# Design review: a minibinder for a MerR family regulator

The target is a MerR family transcriptional regulator from Gammaproteobacteria.

Target sequence: MNVSELATELKTTADTVRYYTRLGLLSPNKASNGYRFYTAKQQSRLKFILSARQLGFAVEDITVILQEADDGKTACPAVREIIKQRLAETEKRFQQMLELRDKMQAALAQWEKIEDKSPTPHMVCHLIEQFGMSDNGGTKNEQE

Starting binder sequence: NNNFTKAERKEMKKIMSQLPKLIEILKEMGADPKTIKELERLMDMVKDYFDDGEADKAFKVAKEMFRIIREALQ

Co-folded model of the target and the binder:
Amino acid sequence: MNVSELATELKTTADTVRYYTRLGLLSPNKASNGYRFYTAKQQSRLKFILSARQLGFAVEDITVILQEADDGKTACPAVREIIKQRLAETEKRFQQMLELRDKMQAALAQWEKIEDKSPTPHMVCHLIEQFGMSDNGGTKNEQE
Amino acid sequence: NNNFTKAERKEMKKIMSQLPKLIEILKEMGADPKTIKELERLMDMVKDYFDDGEADKAFKVAKEMFRIIREALQ
């Protein structure tokens, strides 16, 4: 797989592939005709690099991680801590979305309960004000 | 059982793009192959529930995936 084919396969640019090759993070083989090609192992290595970049790892951090792995050092503890930090940010955003959903579901359940008690006009206005709805809820069929 | 809101669908698409990348990193770090296989199955389930509009189920499976990844990193 040449530079252009590898870039297309991993949805990146040829300049990106050349950049990581220049940094020594990728090591292409030479074909008998002198053209460079990337093995399946090098393709997997680039997939790791790009995945880490998209998760917010700096190129310098990726370089250190791969150098420690290549040197047979215990890179897993350092990589684990970096990944834990990136995971925590993503998981926090996920948890915040779940909390908002739970609050919205509870508010809708409370509103549905109020609607079932044949509300007076002031109860409908209170519900609208409480939840900031621009729809005045003028018909019961709109609850769907 | 409830469907996704527009904001939830957008955020869930982002999470679904990120989870396979985390799995790939764990795989390259030499994580237990059984754990990777389980995460890949859970990823398929999240995708299926998302496509079916089963928001609560998709969120529950995604929450389990985050737990497994976090424990694998300890």
């Amino acid at each position: 797989m040449n530079v252009s084919e590898l870039a297309t396969e991993l949805k990146t640019t040829a300049d990106t592939v050349r950049y990581y090759t220049r940094l020594g993070l990728l090591s292409p083989n030479k074909a008998s005709n002198g053209y460079r090609f990337y093995t399946a192992k090098q393709q997997s290595r680039l997939k790791f690099i790009l995945s880490a970049r998209q998760l917010g790892f700096a190129v310098e951090d990726i370089t250190v991680i791969l150098q420690e792995a290549d040197d047979g050092k215990t890179a897993c503890p350092a990589v684990r801590e970096i990944i834990k930090q990136r995971l925590a940010e993503t998981e926090k955003r996920f948890q915040q979305m779940l909390e908002l959903r739970d609050k919205m579901q509870a508010a809708l359940a409370q509103w549905e309960k109020i609607e079932d008690k044949s509300p007076t006009p002031h109860m409908v206005c209170h519900l609208i004000e409480q939840f900031g709805m621009s729809d005045n809820g003028g018909t019961k069929n709109e609850q769907e | 059982n409830n469907n996704f809101t527009k904001a939830e669908r957008k955020e869930m698409k982002k999470i679904m793009s990120q989870l396979p990348k985390l799995i790939e990193i764990l795989k390259e770090m030499g994580a237990d192959p059984k754990t990777i296989k389980e995460l890949e199955r859970l990823m398929d389930m999240v995708k299926d529930y998302f496509d079916d509009g089963e928001a609560d189920k998709a969120f529950k499976v995604a929450k389990e995936m985050f737990r497994i990844i976090r424990e694998a990193l300890q």

All structures here, and the binding outcomes judged from them, are computed rather than measured.

## Binder helix 3 and the far end of helix 1

The first candidate carries p.Phe66Thr in binder helix 3, and predicted binding is greatly reduced. In the starting design, Phe66 lies against Leu87, Thr90, Glu91 and Phe94 on a target helix. With threonine, the binder cannot be placed reliably, which suggests that a small polar side chain is no substitute for the ring on this largely nonpolar patch.

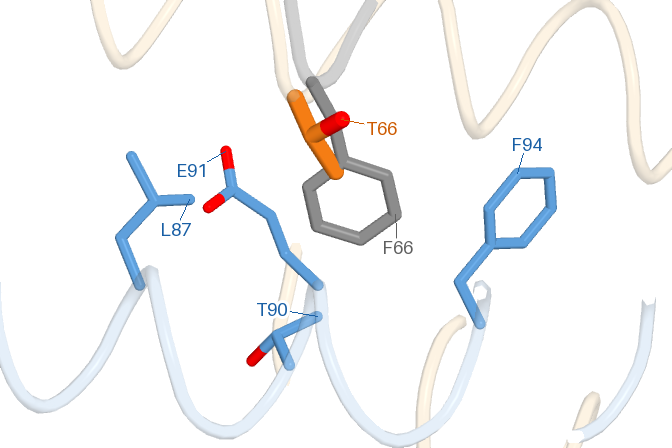
Binder p.Phe66Thr, with the old side chain in gray, the new one in orange and target Leu87, Thr90, Glu91 and Phe94 in blue. Each close-up shows one of several predicted models, with close polar atoms joined by dashes; the text counts only contacts that most of the models share.

Near the end of helix 3, p.Leu73Met is predicted to be harmful. Methionine keeps leucine's contacts with target Ile83 and Lys84 and also reaches Arg80, so the contacts alone do not explain the decline.

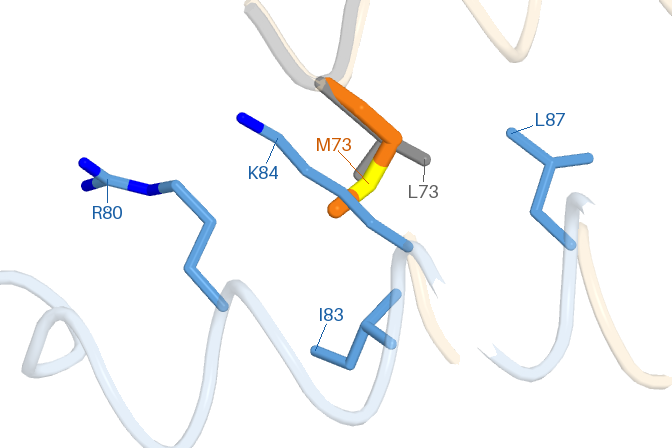
Binder p.Leu73Met beside target Arg80, Ile83, Lys84 and Leu87.

With p.Glu28Met in helix 1, the modelled interaction gets stronger. Glutamate rests against target Phe48, whereas methionine touches both Phe48 and Leu66. A flexible, uncharged side chain probably suits these hydrophobic neighbours better than a carboxylate does. This candidate becomes the best design so far.

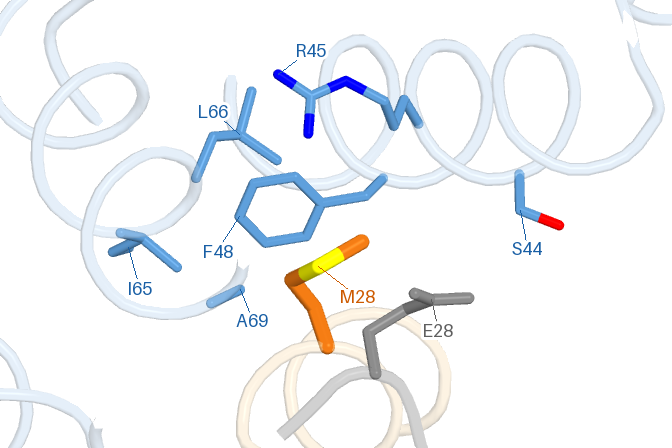
Binder p.Glu28Met with target Arg45, Phe48, Leu66 and Ala69.

Added to that design, p.Ile69Phe in helix 3 is expected to help. Both side chains contact target Leu87, which also gains a contact with binder Leu22 and loses one with binder Arg70. The larger ring may cover the target leucine more fully. Phe69 is carried forward with Met28.

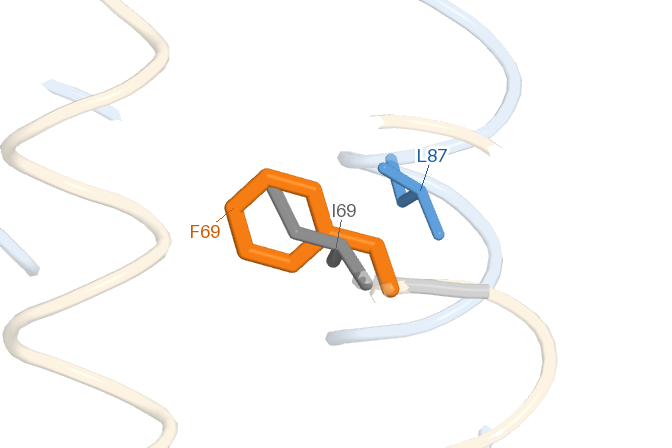
Binder p.Ile69Phe next to target Leu87.

Predicted binding is reduced by p.Ile25Leu in helix 1. Leucine retains target Phe48 and Ala52 but trades Ile83 for Leu55 and Phe57. Binder Met28 also loses target Leu66, and binder Gln18 loses target Thr90. Since the two residues are isomers, branching seems to matter here.

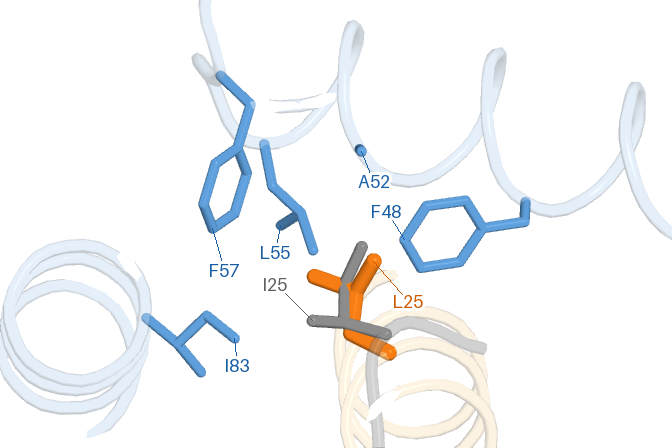
Binder p.Ile25Leu among target Phe48, Ala52, Leu55, Phe57 and Ile83.

## Around target Met97 and Gln54

Early in helix 1, p.Glu11Trp is expected to hurt. Tryptophan still lies against target Arg93 and Met97 but cannot form glutamate's salt bridge to Arg93. The backbone hydrogen bond between binder Asn3 and target Arg101 also disappears. Extra bulk apparently does not repay these polar losses.

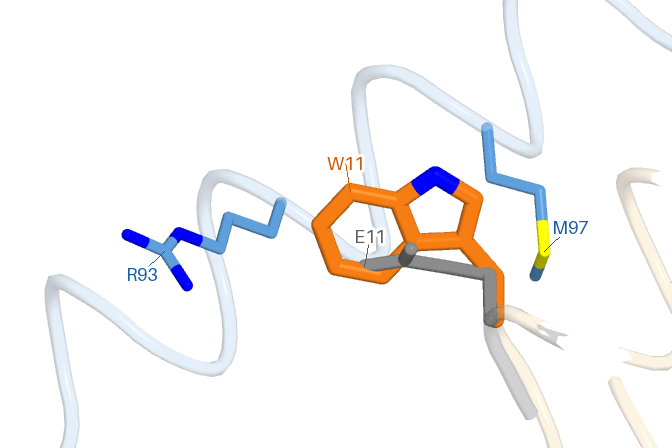
Binder p.Glu11Trp with target Arg93 and Met97.

In helix 3, p.Phe59Leu is predicted to be harmless. Leucine reaches the same target residues as the ring: Phe94, Met97, Leu98 and Arg101. Contacts elsewhere come and go, but an aliphatic side chain appears sufficient at this site. With no clear gain, the best design so far keeps Phe59.

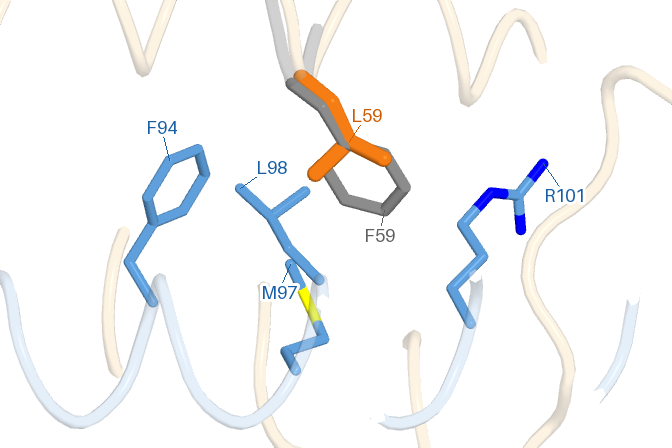
Binder p.Phe59Leu among target Phe94, Met97, Leu98 and Arg101.

The modelled interaction gets weaker with p.Lys21Gly in helix 1. Lysine runs along target Ser51, Gln54 and Leu55 and hydrogen-bonds to Gln54, while glycine hardly reaches them. Binder Gln18, Leu22 and Ile25 lose contacts too. The missing side chain is the likely cause, and glycine may also loosen the helix.

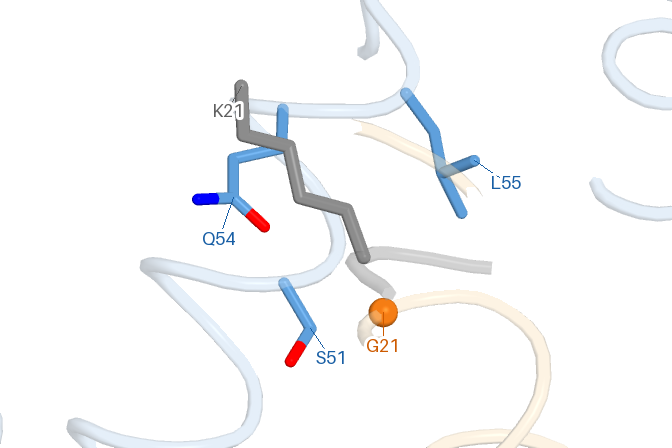
Binder p.Lys21Gly opposite target Ser51, Gln54 and Leu55.

The next candidate, p.Glu11Asp, leaves predicted binding essentially unchanged. The shorter acid gives up glutamate's packing against target Arg93 and Met97 but preserves the salt bridge to Arg93. Read alongside the tryptophan result, this suggests that charge matters more than packing here. Glu11 stays in the binder.

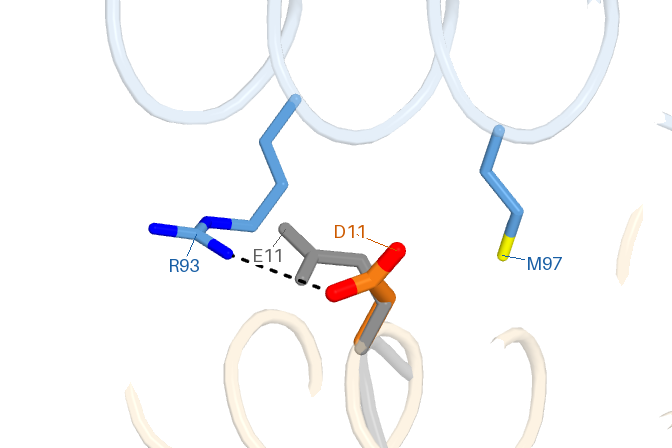
Binder p.Glu11Asp near target Arg93 and Met97.

## The target's Phe48 patch and its helix from Leu87 to Arg101

In helix 1, p.Met28Leu is predicted to be harmful. Leucine touches target Phe48 but misses Leu66, just as the original glutamate does. Hydrophobicity alone therefore seems insufficient, and methionine's advantage may lie in its longer, unbranched reach.

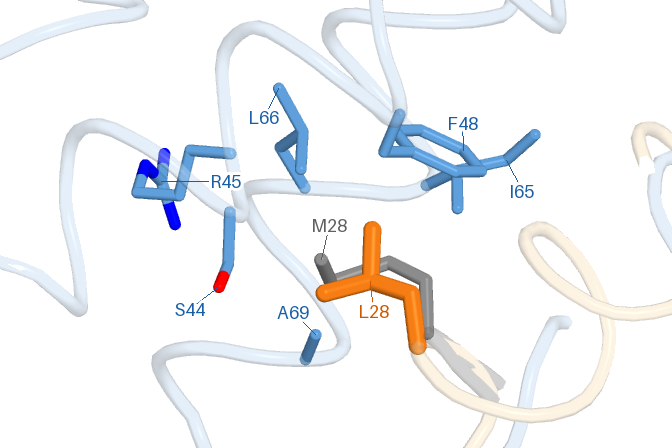
Binder p.Met28Leu with target Arg45, Phe48, Leu66 and Ala69.

With p.Phe66Asn, the modelled interaction gets much weaker. Phenylalanine spans target Leu87, Thr90, Glu91 and Phe94, whereas the asparagine candidate has no dependable bound arrangement from which to read contacts. Like threonine, the amide is probably too small and polar for this surface.

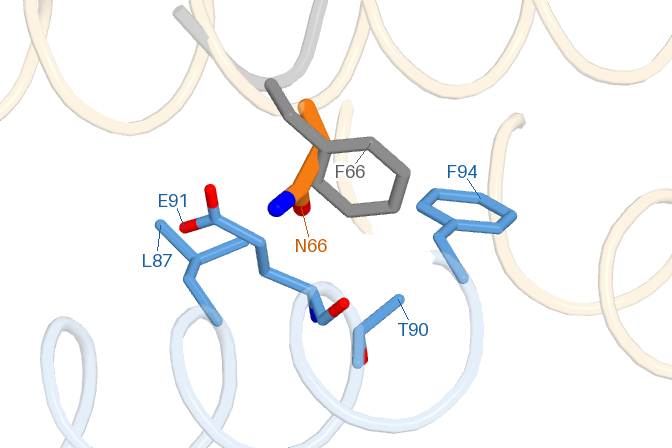
Binder p.Phe66Asn with target Leu87, Thr90, Glu91 and Phe94.

Removing the same side chain through p.Phe66Gly is expected to hurt badly. Glycine has nothing to replace the ring between target Leu87 and Phe94, and the binder's placement is again uncertain. Loss of the large nonpolar surface is the simplest explanation shared with threonine and asparagine.

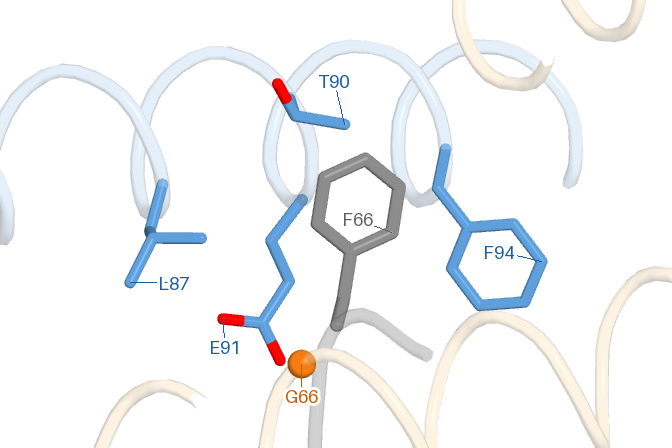
Binder p.Phe66Gly with target Leu87, Thr90, Glu91 and Phe94.

The charge reversal p.Glu8Lys in helix 1 reduces predicted binding. Glutamate lies against target Met97 and Arg101 and forms a salt bridge with the arginine. Lysine only grazes target Met97, Leu100 and Gln130. The binder shifts, and its Asn3 loses the backbone hydrogen bond to target Arg101. Replacing attraction with repulsion plausibly drives the move.

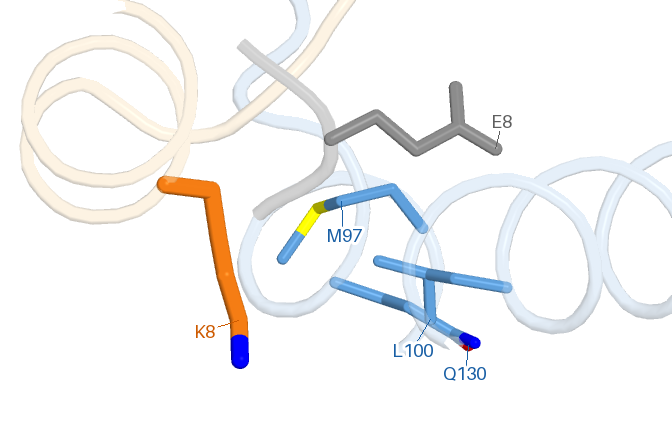
Binder p.Glu8Lys with target Met97, Leu100 and Gln130, the old binder overlaid on the new pose.

## Between target Leu55 and Leu87

Predicted binding is improved by p.Leu22Phe in helix 1. Leucine already bridges target Leu55 and Leu87, and phenylalanine keeps both while adding Arg86. The ring probably fills the space between them better, although binder Met29 loses target Ala75 and binder Leu73 loses target Leu87. Phe22 joins Met28 and Phe69 in the best design so far.

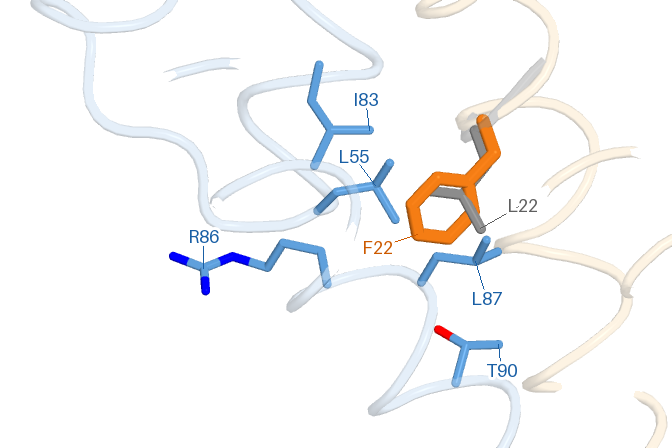
Binder p.Leu22Phe among target Leu55, Ile83, Arg86, Leu87 and Thr90.

On this new background, p.Phe66Asn is predicted to be very harmful. Asparagine keeps only target Glu91, losing the ring's contacts with Leu87, Thr90 and Phe94. The binder's added Phe22 does not appear to compensate for that exposed patch.

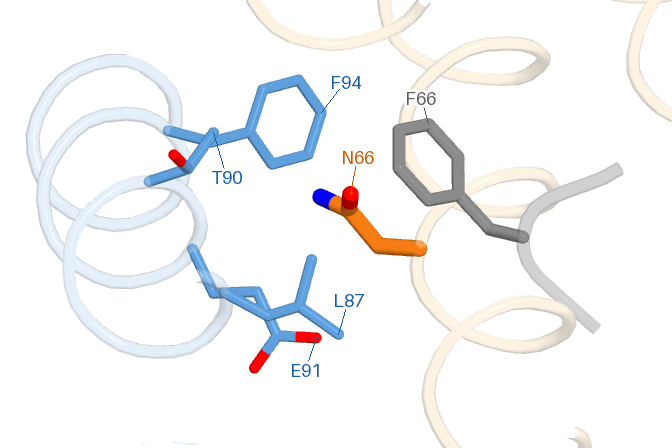
Binder p.Phe66Asn beside target Leu87, Thr90, Glu91 and Phe94.

## Around target Arg93 and Leu98

Repeated with Phe22 in the binder, p.Phe59Leu leaves the modelled interaction about as strong as before. Leucine again matches the ring's contacts with target Phe94, Met97, Leu98 and Arg101, and binder Met12 picks up target Met97. The substitution is not carried forward.

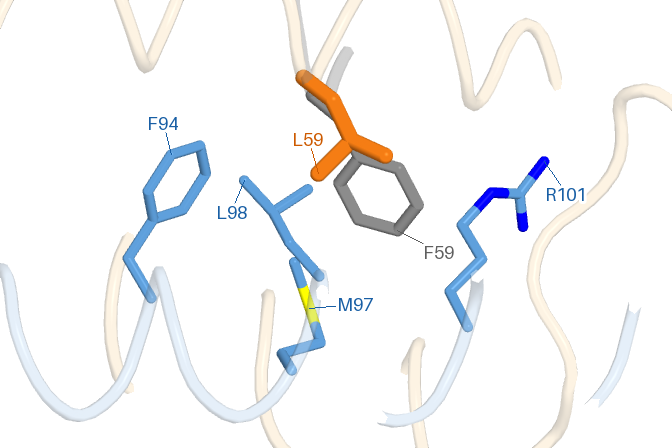
Binder p.Phe59Leu with target Phe94, Met97, Leu98 and Arg101.

In helix 1, p.Lys14Glu is expected neither to help nor to hurt. Lysine touches target Arg93, bringing like charges close together. Glutamate removes that repulsion but scarcely meets the arginine, so the relief and the lost contact may cancel. The binder keeps Lys14.

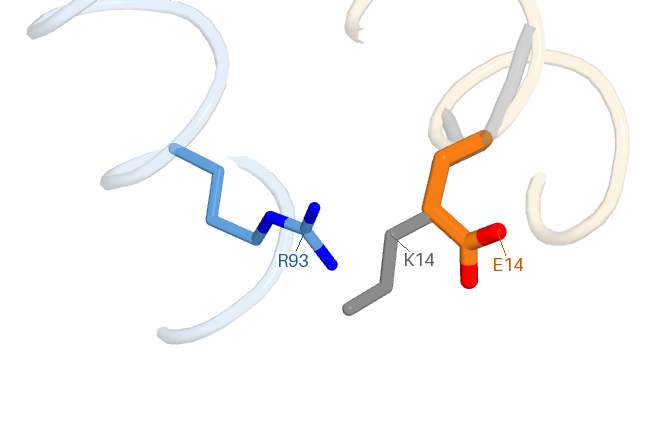
Binder p.Lys14Glu near target Arg93.

With p.Phe59Glu, predicted binding is reduced. Glutamate keeps target Leu98 but loses Phe94, Met97 and Arg101, and the salt bridge from binder Asp56 to target Arg101 breaks. Given that leucine is tolerated, the site seems to need nonpolar bulk despite the nearby arginine.

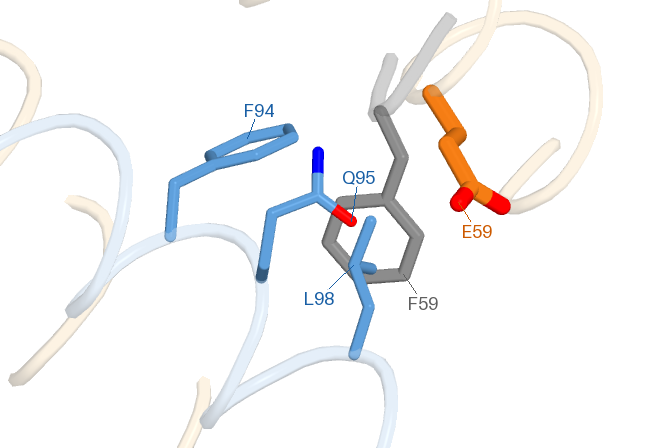
Binder p.Phe59Glu with target Phe94, Gln95 and Leu98, the old binder overlaid on the new pose.

## The interface as a whole

The best design overall combines p.Leu22Phe, p.Glu28Met and p.Ile69Phe. Its predicted binding is greatly improved over the start, and its interface is modelled with confidence.

Final binder sequence: NNNFTKAERKEMKKIMSQLPKFIEILKMMGADPKTIKELERLMDMVKDYFDDGEADKAFKVAKEMFRIFREALQ

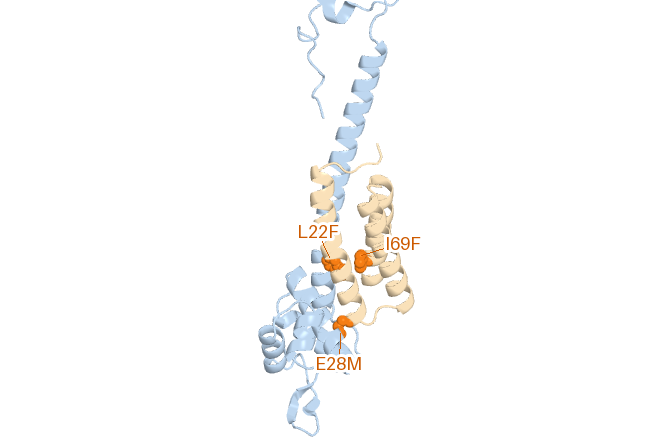
The whole final complex, with the target in pale blue, the binder in pale orange and its substituted Phe22, Met28 and Phe69 as orange spheres.

The predictions favor a broad hydrophobic face built from binder helices 1 and 3. Phe66, spanning target Leu87 and Phe94, is the most sensitive position tested, although only smaller replacements are compared. Phenylalanines at binder positions 22 and 69 are preferred around target Leu87. Near target Phe48, shape appears important: the binder fares better with Ile25 and Met28 than with leucine at either site. Binder position 59 accepts phenylalanine or leucine, while 73 prefers leucine to methionine.

Around that face, the models favor binder Glu8 opposite target Arg101, either acid at binder position 11 opposite target Arg93, and binder Lys21 reaching target Gln54. Binder position 14 tolerates either charge. They argue against small or polar residues at binder position 66 above all, and also against glutamate at 28 or 59, lysine at 8, tryptophan at 11 and glycine at 21.